The target is a NIPSNAP domain-containing protein from Alphaproteobacteria.

Target sequence: MIIDHRTYYTKAARTGDFLSLWERMALPYQMKYLEDFIGMFTCDVGDLSQIVHLWRYENQGERERRRTEMYQDPGWLQYIEELKASELLVKMENKILKPVSFSPMQ

Starting nanobody sequence: QVQLQESGGGLVQAGGSLRLSCAASGTLSKFNAAGWYRQAPGKEREFVATIDKDGETDYADSVKGRFTISRDNAKNTVYLQMNSLKPEDTAVYYCAVSLLFPDDPAYWGQGTQVTVSS

The two are predicted to dock like this:
Amino acid sequence: MIIDHRTYYTKAARTGDFLSLWERMALPYQMKYLEDFIGMFTCDVGDLSQIVHLWRYENQGERERRRTEMYQDPGWLQYIEELKASELLVKMENKILKPVSFSPMQ
Amino acid sequence: QVQLQESGGGLVQAGGSLRLSCAASGTLSKFNAAGWYRQAPGKEREFVATIDKDGETDYADSVKGRFTISRDNAKNTVYLQMNSLKPEDTAVYYCAVSLLFPDDPAYWGQGTQVTVSS
């Protein structure tokens, strides 16, 4: 299995606005198309502009297939247009993680 | 919706050059980024290069100084100039475009084979 570890960086004091937009317009489509939602987390200490968002997949091929299917949905594309127009995000980073042998999650 | 078609792959000797092209069926300027990825047999697909709508580029360390990405919005085409090719560059090369973030591709091409002989 793999984990898609995504970090979103918002403009100062705009994390709540991004979370509201994401819950309303992105969450239904990610739940429809993607595999296993682990969670979405804000930072309580450190860089308060960051949001950590984690998804589990069987492998990178499944991740690519599911995300490709999601990008064909007009509702997802409408979220993308709203997010672009909002200018809430400064950047995003992702890492594809694999468990080591002693990780409880395998 | 959007179709991407790669071309320009083939067989080349080590030290040689190839230029890959990716023709988009839609307006390329709609995408925040375009990029090239590659997949060698038995390996995961890996990042090669991206270029955003403002012309800012990024490269994998393994190709810096040898590969150059460019785009021609009038022709709806993205290019990858590959110089000083090595056997390790042998892979299927995929074009991809992103709607928002460069490392979040929305649409992919079918791929073109590049084979570098020693």

All structures and binding changes described here are computed predictions, and none has been checked by measurement.

Trial 1 applies p.Asp103Ala, p.Asp104Leu and p.Tyr107Trp to the starting nanobody, our initial reference, and is computed to be strongly unfavorable. In the reference's CDR3 loop, Asp103 makes little contact, Asp104 forms salt bridges with target Arg6 and Arg67, and Tyr107 hydrogen-bonds to the backbone of target Tyr71. Leucine cannot pair with arginine, a plausible cost, but the variant has no reliable pose to inspect.

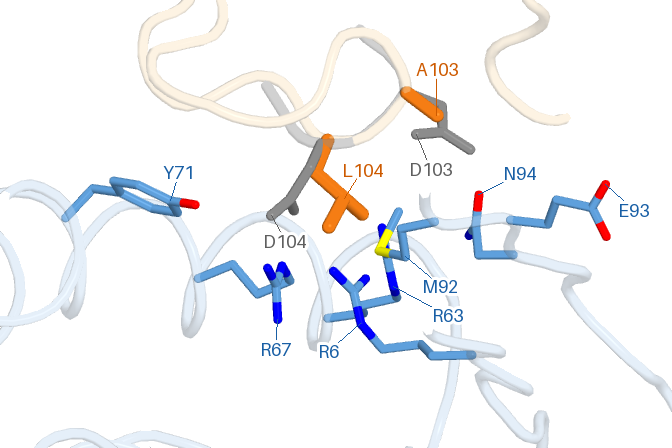
Binder p.Asp104Leu and p.Asp103Ala overlaid on the earlier pose near target Arg6, Arg67 and Met92, with old side chains gray, new ones orange and target residues blue. In every panel, a dashed line is a polar contact in that particular model; the text counts only contacts that most of the models share.

Trial 2 pairs p.Leu99Glu with p.Tyr107Leu in CDR3 and is expected to hurt. Binder Leu99 normally rests against target Tyr71 and Ile80, a greasy setting for a charged glutamate. The variant's placement is uncertain, and losing the aromatic ring at binder position 107 could matter just as much.

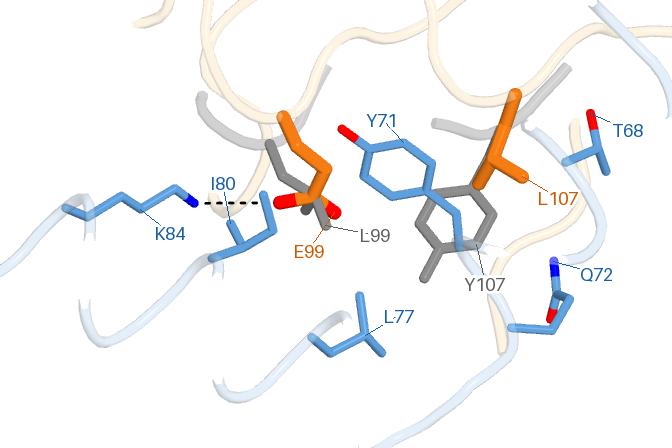
Binder p.Leu99Glu and p.Tyr107Leu with target Tyr71, Leu77 and Ile80.

In trial 3, p.Leu100Val and p.Phe101Tyr are computed to be unfavorable. In the reference, CDR3 Leu100 lies against target Ile80, Leu83 and Lys84 on a helix, while binder Phe101 meets target Leu89, Lys91 and Met92. Valine has less reach and tyrosine adds a polar hydroxyl, so either might spoil the fit, though the new contacts are unresolved.

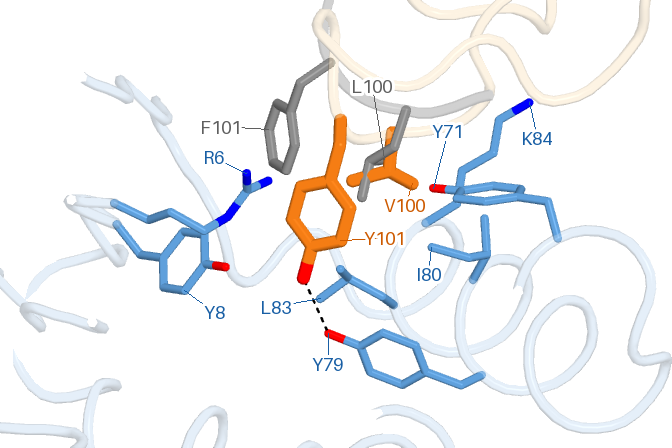
Binder p.Phe101Tyr and p.Leu100Val with target Tyr8, Ile80, Leu83 and Lys84.

Trial 4, p.Phe101Leu with p.Asp104Met, is expected to hurt badly. No dependable pose emerges. Methionine could in principle keep the aspartate's packing against target Met92, but offers no charge to the target arginines, and leucine has less packing surface than the ring it replaces.

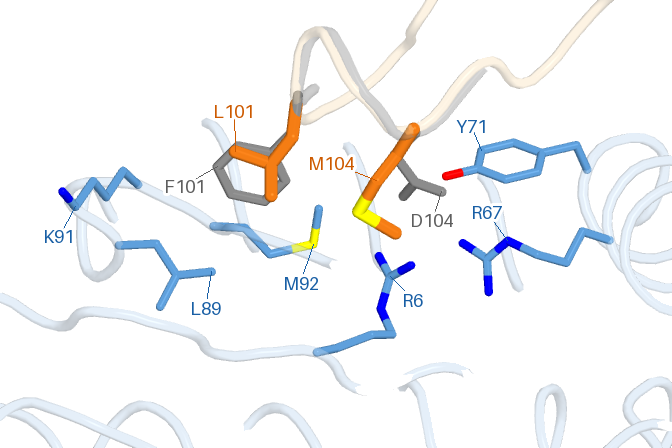
Binder p.Asp104Met and p.Phe101Leu overlaid on the earlier pose near target Arg6, Arg67, Leu89 and Met92.

Trial 5 combines p.Asn32Tyr, p.Phe101Leu and p.Asp104Gln and is computed to be very unfavorable. Binder Asn32, in CDR1, has no persistent contact to lose, which points toward the CDR3 substitutions. Glutamine is polar but neutral, so polarity alone may not satisfy the target arginines, although the variant cannot be placed well enough to check.

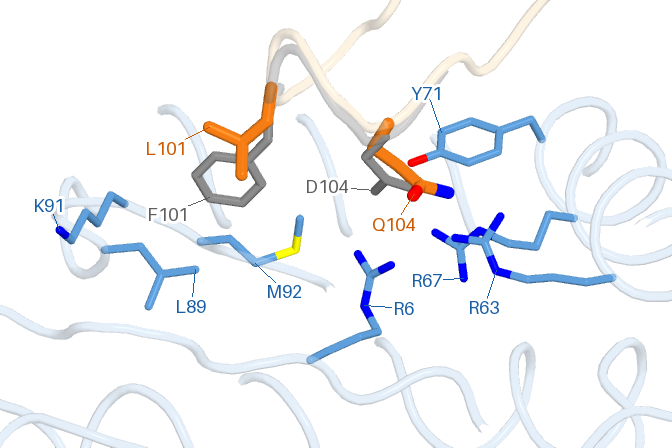
Binder p.Phe101Leu and p.Asp104Gln overlaid on the earlier pose near target Arg6, Arg67 and Lys91.

Trial 6 introduces p.Asn32Ser and p.Leu99Pro and is computed to be roughly neutral, so the starting design remains the reference. Binder position 32 still has no lasting contact. Proline keeps the packing against target Tyr71 but gives up target Ile80, suggesting that a smaller nonpolar residue can suffice here.

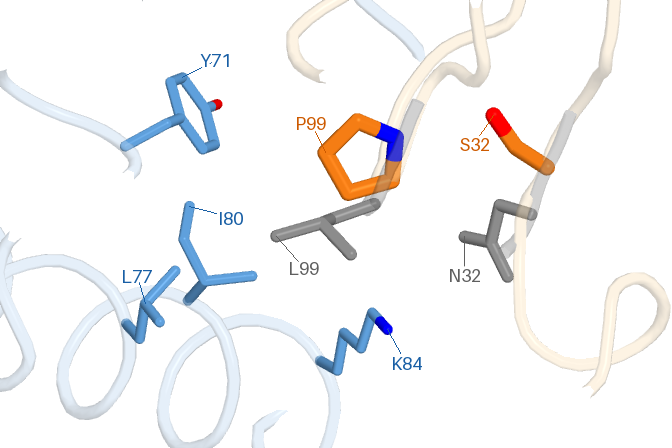
Binder p.Leu99Pro and p.Asn32Ser with target Tyr71, Ile80 and Lys84.

For trial 7, p.Leu100Met and p.Pro105Ala are expected to hurt. Flexible methionine may fit the target helix around Leu83 less snugly than leucine. Binder Pro105 only grazes target Tyr71, but its ring may stiffen CDR3. Without a trustworthy pose, both explanations stay open.

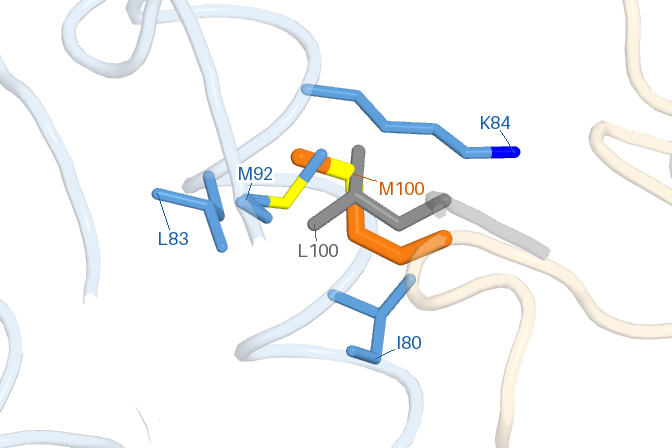
Binder p.Leu100Met with target Ile80, Leu83, Lys84 and Met92.

Trial 8 brings p.Ser29Val and p.Asp103Tyr, which together are computed to be favorable and enter the reference. Neither serine nor valine steadily engages the target from CDR1. Binder Asp103 brushes target Met92, Glu93 and Asn94, whereas the tyrosine brushes only Asn94. Removing a negative charge near target Glu93 might help, but the contacts don't explain the gain.

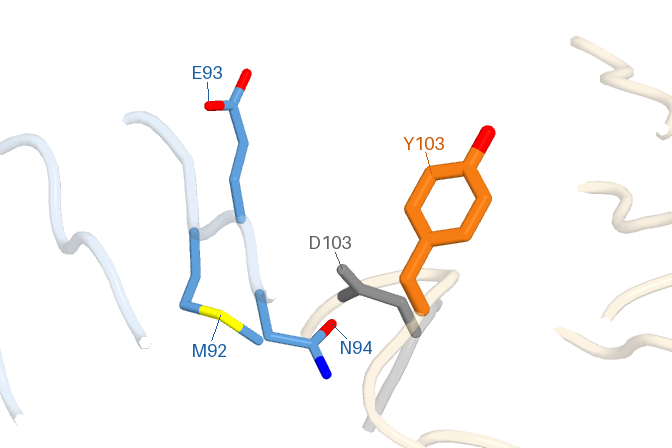
Binder p.Asp103Tyr with target Met92, Glu93 and Asn94.

Trial 9, p.Leu100Ile plus p.Asp104Gly, is expected to hurt severely. Glycine removes the side chain that pairs with target Arg6 and Arg67 and may loosen the loop, while isoleucine changes the shape presented to the target helix. The variant has no convincing binding position.

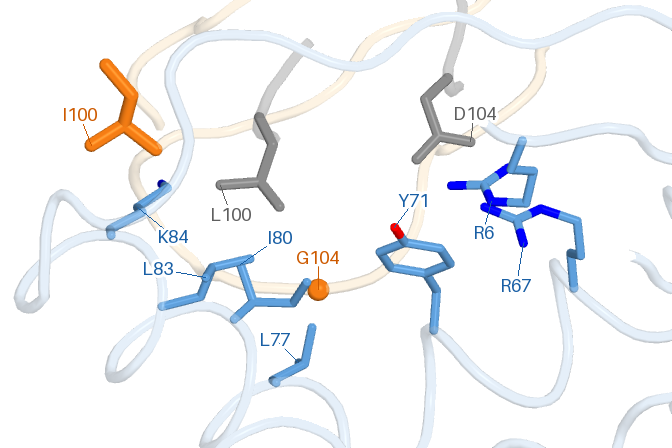
Binder p.Leu100Ile and p.Asp104Gly overlaid on the earlier pose near target Arg6, Arg67, Ile80 and Leu83.

In trial 10, p.Phe101Tyr and p.Tyr103Phe are computed to be unfavorable. Binder Tyr101 keeps target Leu89 and Met92 but loses Lys91, and binder Phe103 merely skims target Arg63 and Asn94. Binder Tyr107 also stops packing against target Tyr71, so moving a hydroxyl between these rings seems to disturb other parts of the loop.

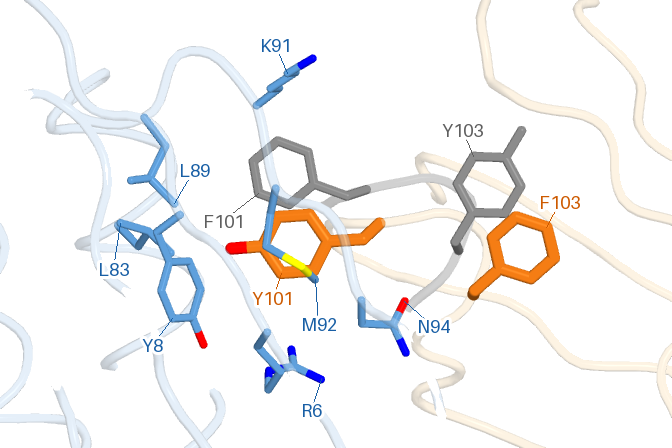
Binder p.Phe101Tyr and p.Tyr103Phe with target Leu89, Lys91, Met92 and Asn94.

Trial 11 makes p.Asp104Asn and p.Tyr107Gly and is computed to be highly unfavorable. Asparagine is nearly aspartate's shape without its charge, which fits the idea that the salt bridges matter. However, glycine also removes the ring lying against target Tyr71, and no clear pose is available to help separate the effects.

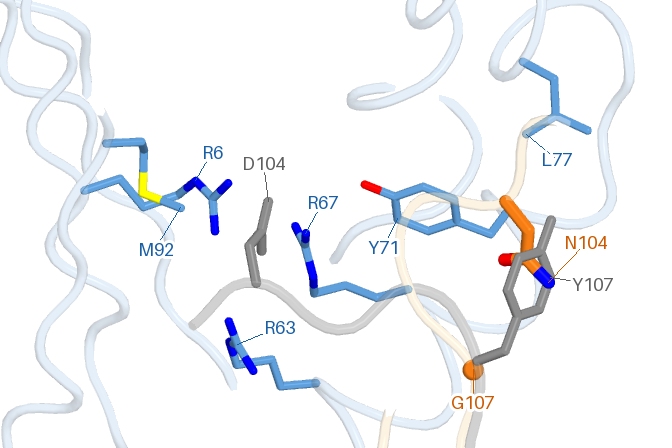
Binder p.Asp104Asn and p.Tyr107Gly overlaid on the earlier pose near target Arg6, Arg67 and Tyr71.

Trial 12, p.Asp52Thr with p.Tyr103Asn, is expected to help and becomes the reference. Where tyrosine hardly reaches target Asn94, binder Asn103 hydrogen-bonds to the backbone of target Met92, and binder Phe101 gains packing against target Val90. A small amide may seat the loop better along this strand. CDR2 position 52 has no stable contact before or after, though it could contribute indirectly.

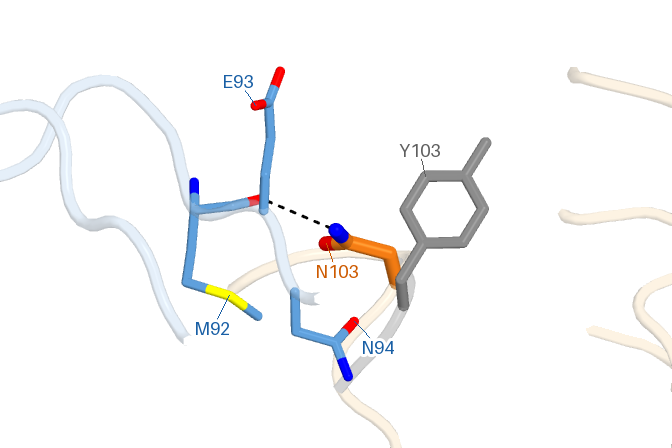
Binder p.Tyr103Asn with target Met92, Glu93 and Asn94.

Trial 13 changes CDR1 with p.Leu28Thr, p.Phe31Ile and p.Ala34Met, is computed to be favorable, and is carried forward as the reference. Binder Thr28 now lightly touches target Leu77, while positions 31 and 34 still lack consistent contacts. The gains appear next door: binder Val29 packs against target Leu77 and Glu81, and the backbone of binder Lys30 hydrogen-bonds to target Lys84, although binder Leu100 loses target Ile80. Together the substitutions probably reshape CDR1 toward the helix.

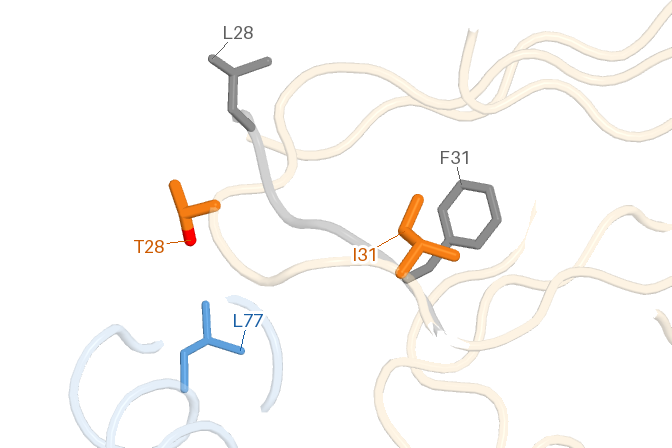
Binder p.Leu28Thr and p.Phe31Ile with target Leu77.

In trial 14, p.Asn32Pro and p.Pro105Ala are expected to hurt greatly. Binder Asn32 and Pro105 make only marginal contact, with target Lys84 and Arg67 respectively, so direct interactions hardly explain why the variant lacks a credible pose. Adding a proline to CDR1 and removing one from CDR3 may distort the loops.

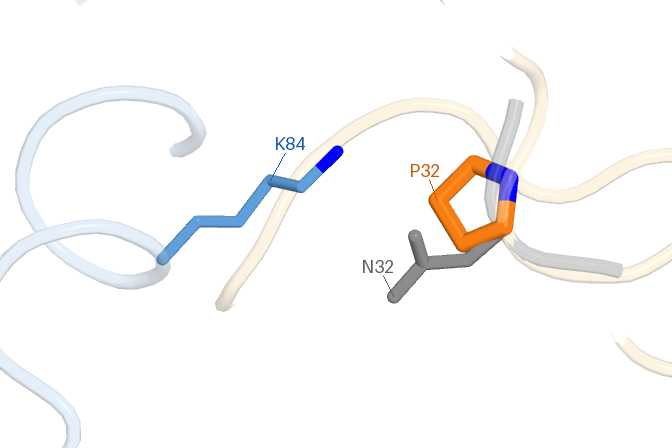
Binder p.Asn32Pro overlaid on the earlier pose near target Lys84.

Trial 15 joins p.Phe101Tyr to p.Asp104Tyr and is computed to be strongly unfavorable. The reference's Phe101 lies along target Leu89 through Met92, where a hydroxyl may fit poorly, and a bulky neutral ring cannot reproduce the salt bridges of binder Asp104. Both are inferences, since the new pose is uncertain.

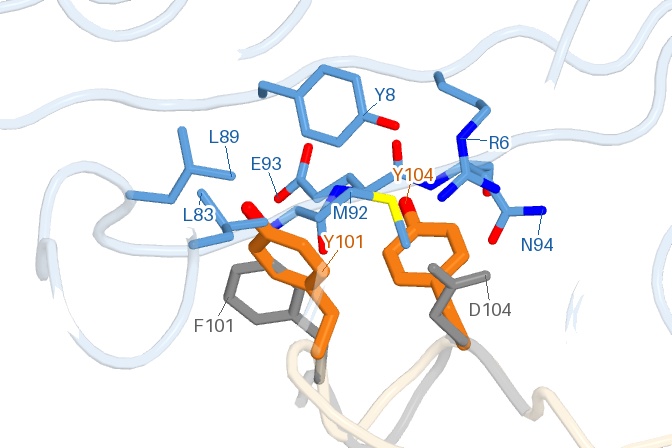
Binder p.Phe101Tyr and p.Asp104Tyr overlaid on the earlier pose near target Arg6, Leu89 and Met92.

Trial 16, p.Leu100Ser with p.Pro105Leu, is expected to hurt badly. Serine is probably too small and polar to replace leucine against target Leu83 and Lys84, and removing the proline near target Arg67 may relax CDR3. The variant's own contacts cannot be assigned.

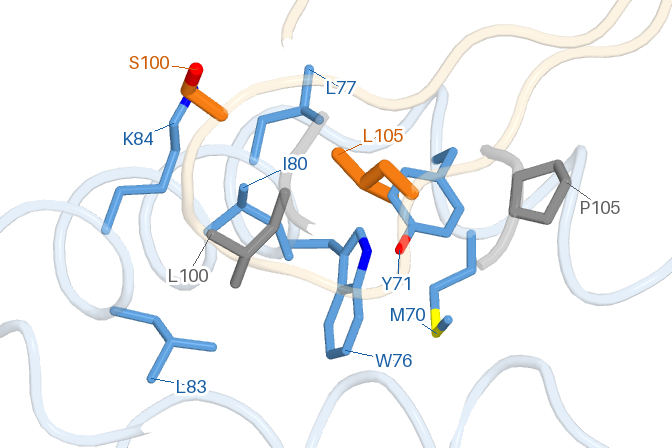
Binder p.Leu100Ser and p.Pro105Leu overlaid on the earlier pose near target Tyr71, Leu83 and Lys84.

The best design overall comes from trial 13 and is predicted to be far better than the start, with a confidently modelled interface. It carries p.Leu28Thr, p.Ser29Val, p.Phe31Ile, p.Ala34Met, p.Asp52Thr and p.Asp103Asn.

Final sequence: QVQLQESGGGLVQAGGSLRLSCAASGTTVKINAMGWYRQAPGKEREFVATITKDGETDYADSVKGRFTISRDNAKNTVYLQMNSLKPEDTAVYYCAVSLLFPNDPAYWGQGTQVTVSS

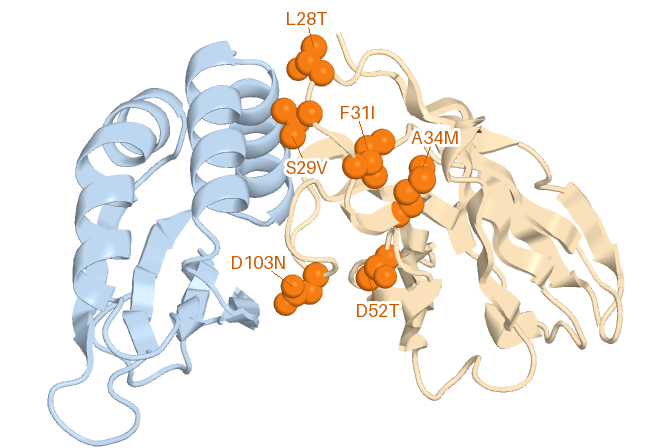
The final complex, with the target pale blue, the binder pale orange and side chains that differ from the start as orange spheres.

Against this target, the predictions favor a CDR3 that combines an acidic anchor with nonpolar packing. Binder Asp104 faces target Arg6 and Arg67, and every variant replacing it fares far worse, though always alongside other substitutions. The favored packing places binder Leu100 against target Leu83 and Lys84, binder Phe101 along target Leu89 to Met92, and binder Ala106 and Tyr107 against target Tyr71, joined by a nonpolar residue at position 99, where leucine or proline appears acceptable.

Around that core, the models favor binder Asn103 reaching the backbone of target Met92, and a CDR1 that brings Val29 and the Lys30 backbone to the target helix. Framework Glu44 meets target Gln60 and Lys98, and framework Arg45 and Trp108 meet target Glu64, but no trial varies them. The predictions argue against neutralizing binder position 104 and, more tentatively, against a charge at 99, reshaping Leu100, replacing Phe101 even with tyrosine, exchanging Tyr107, removing Pro105 or putting proline at 32.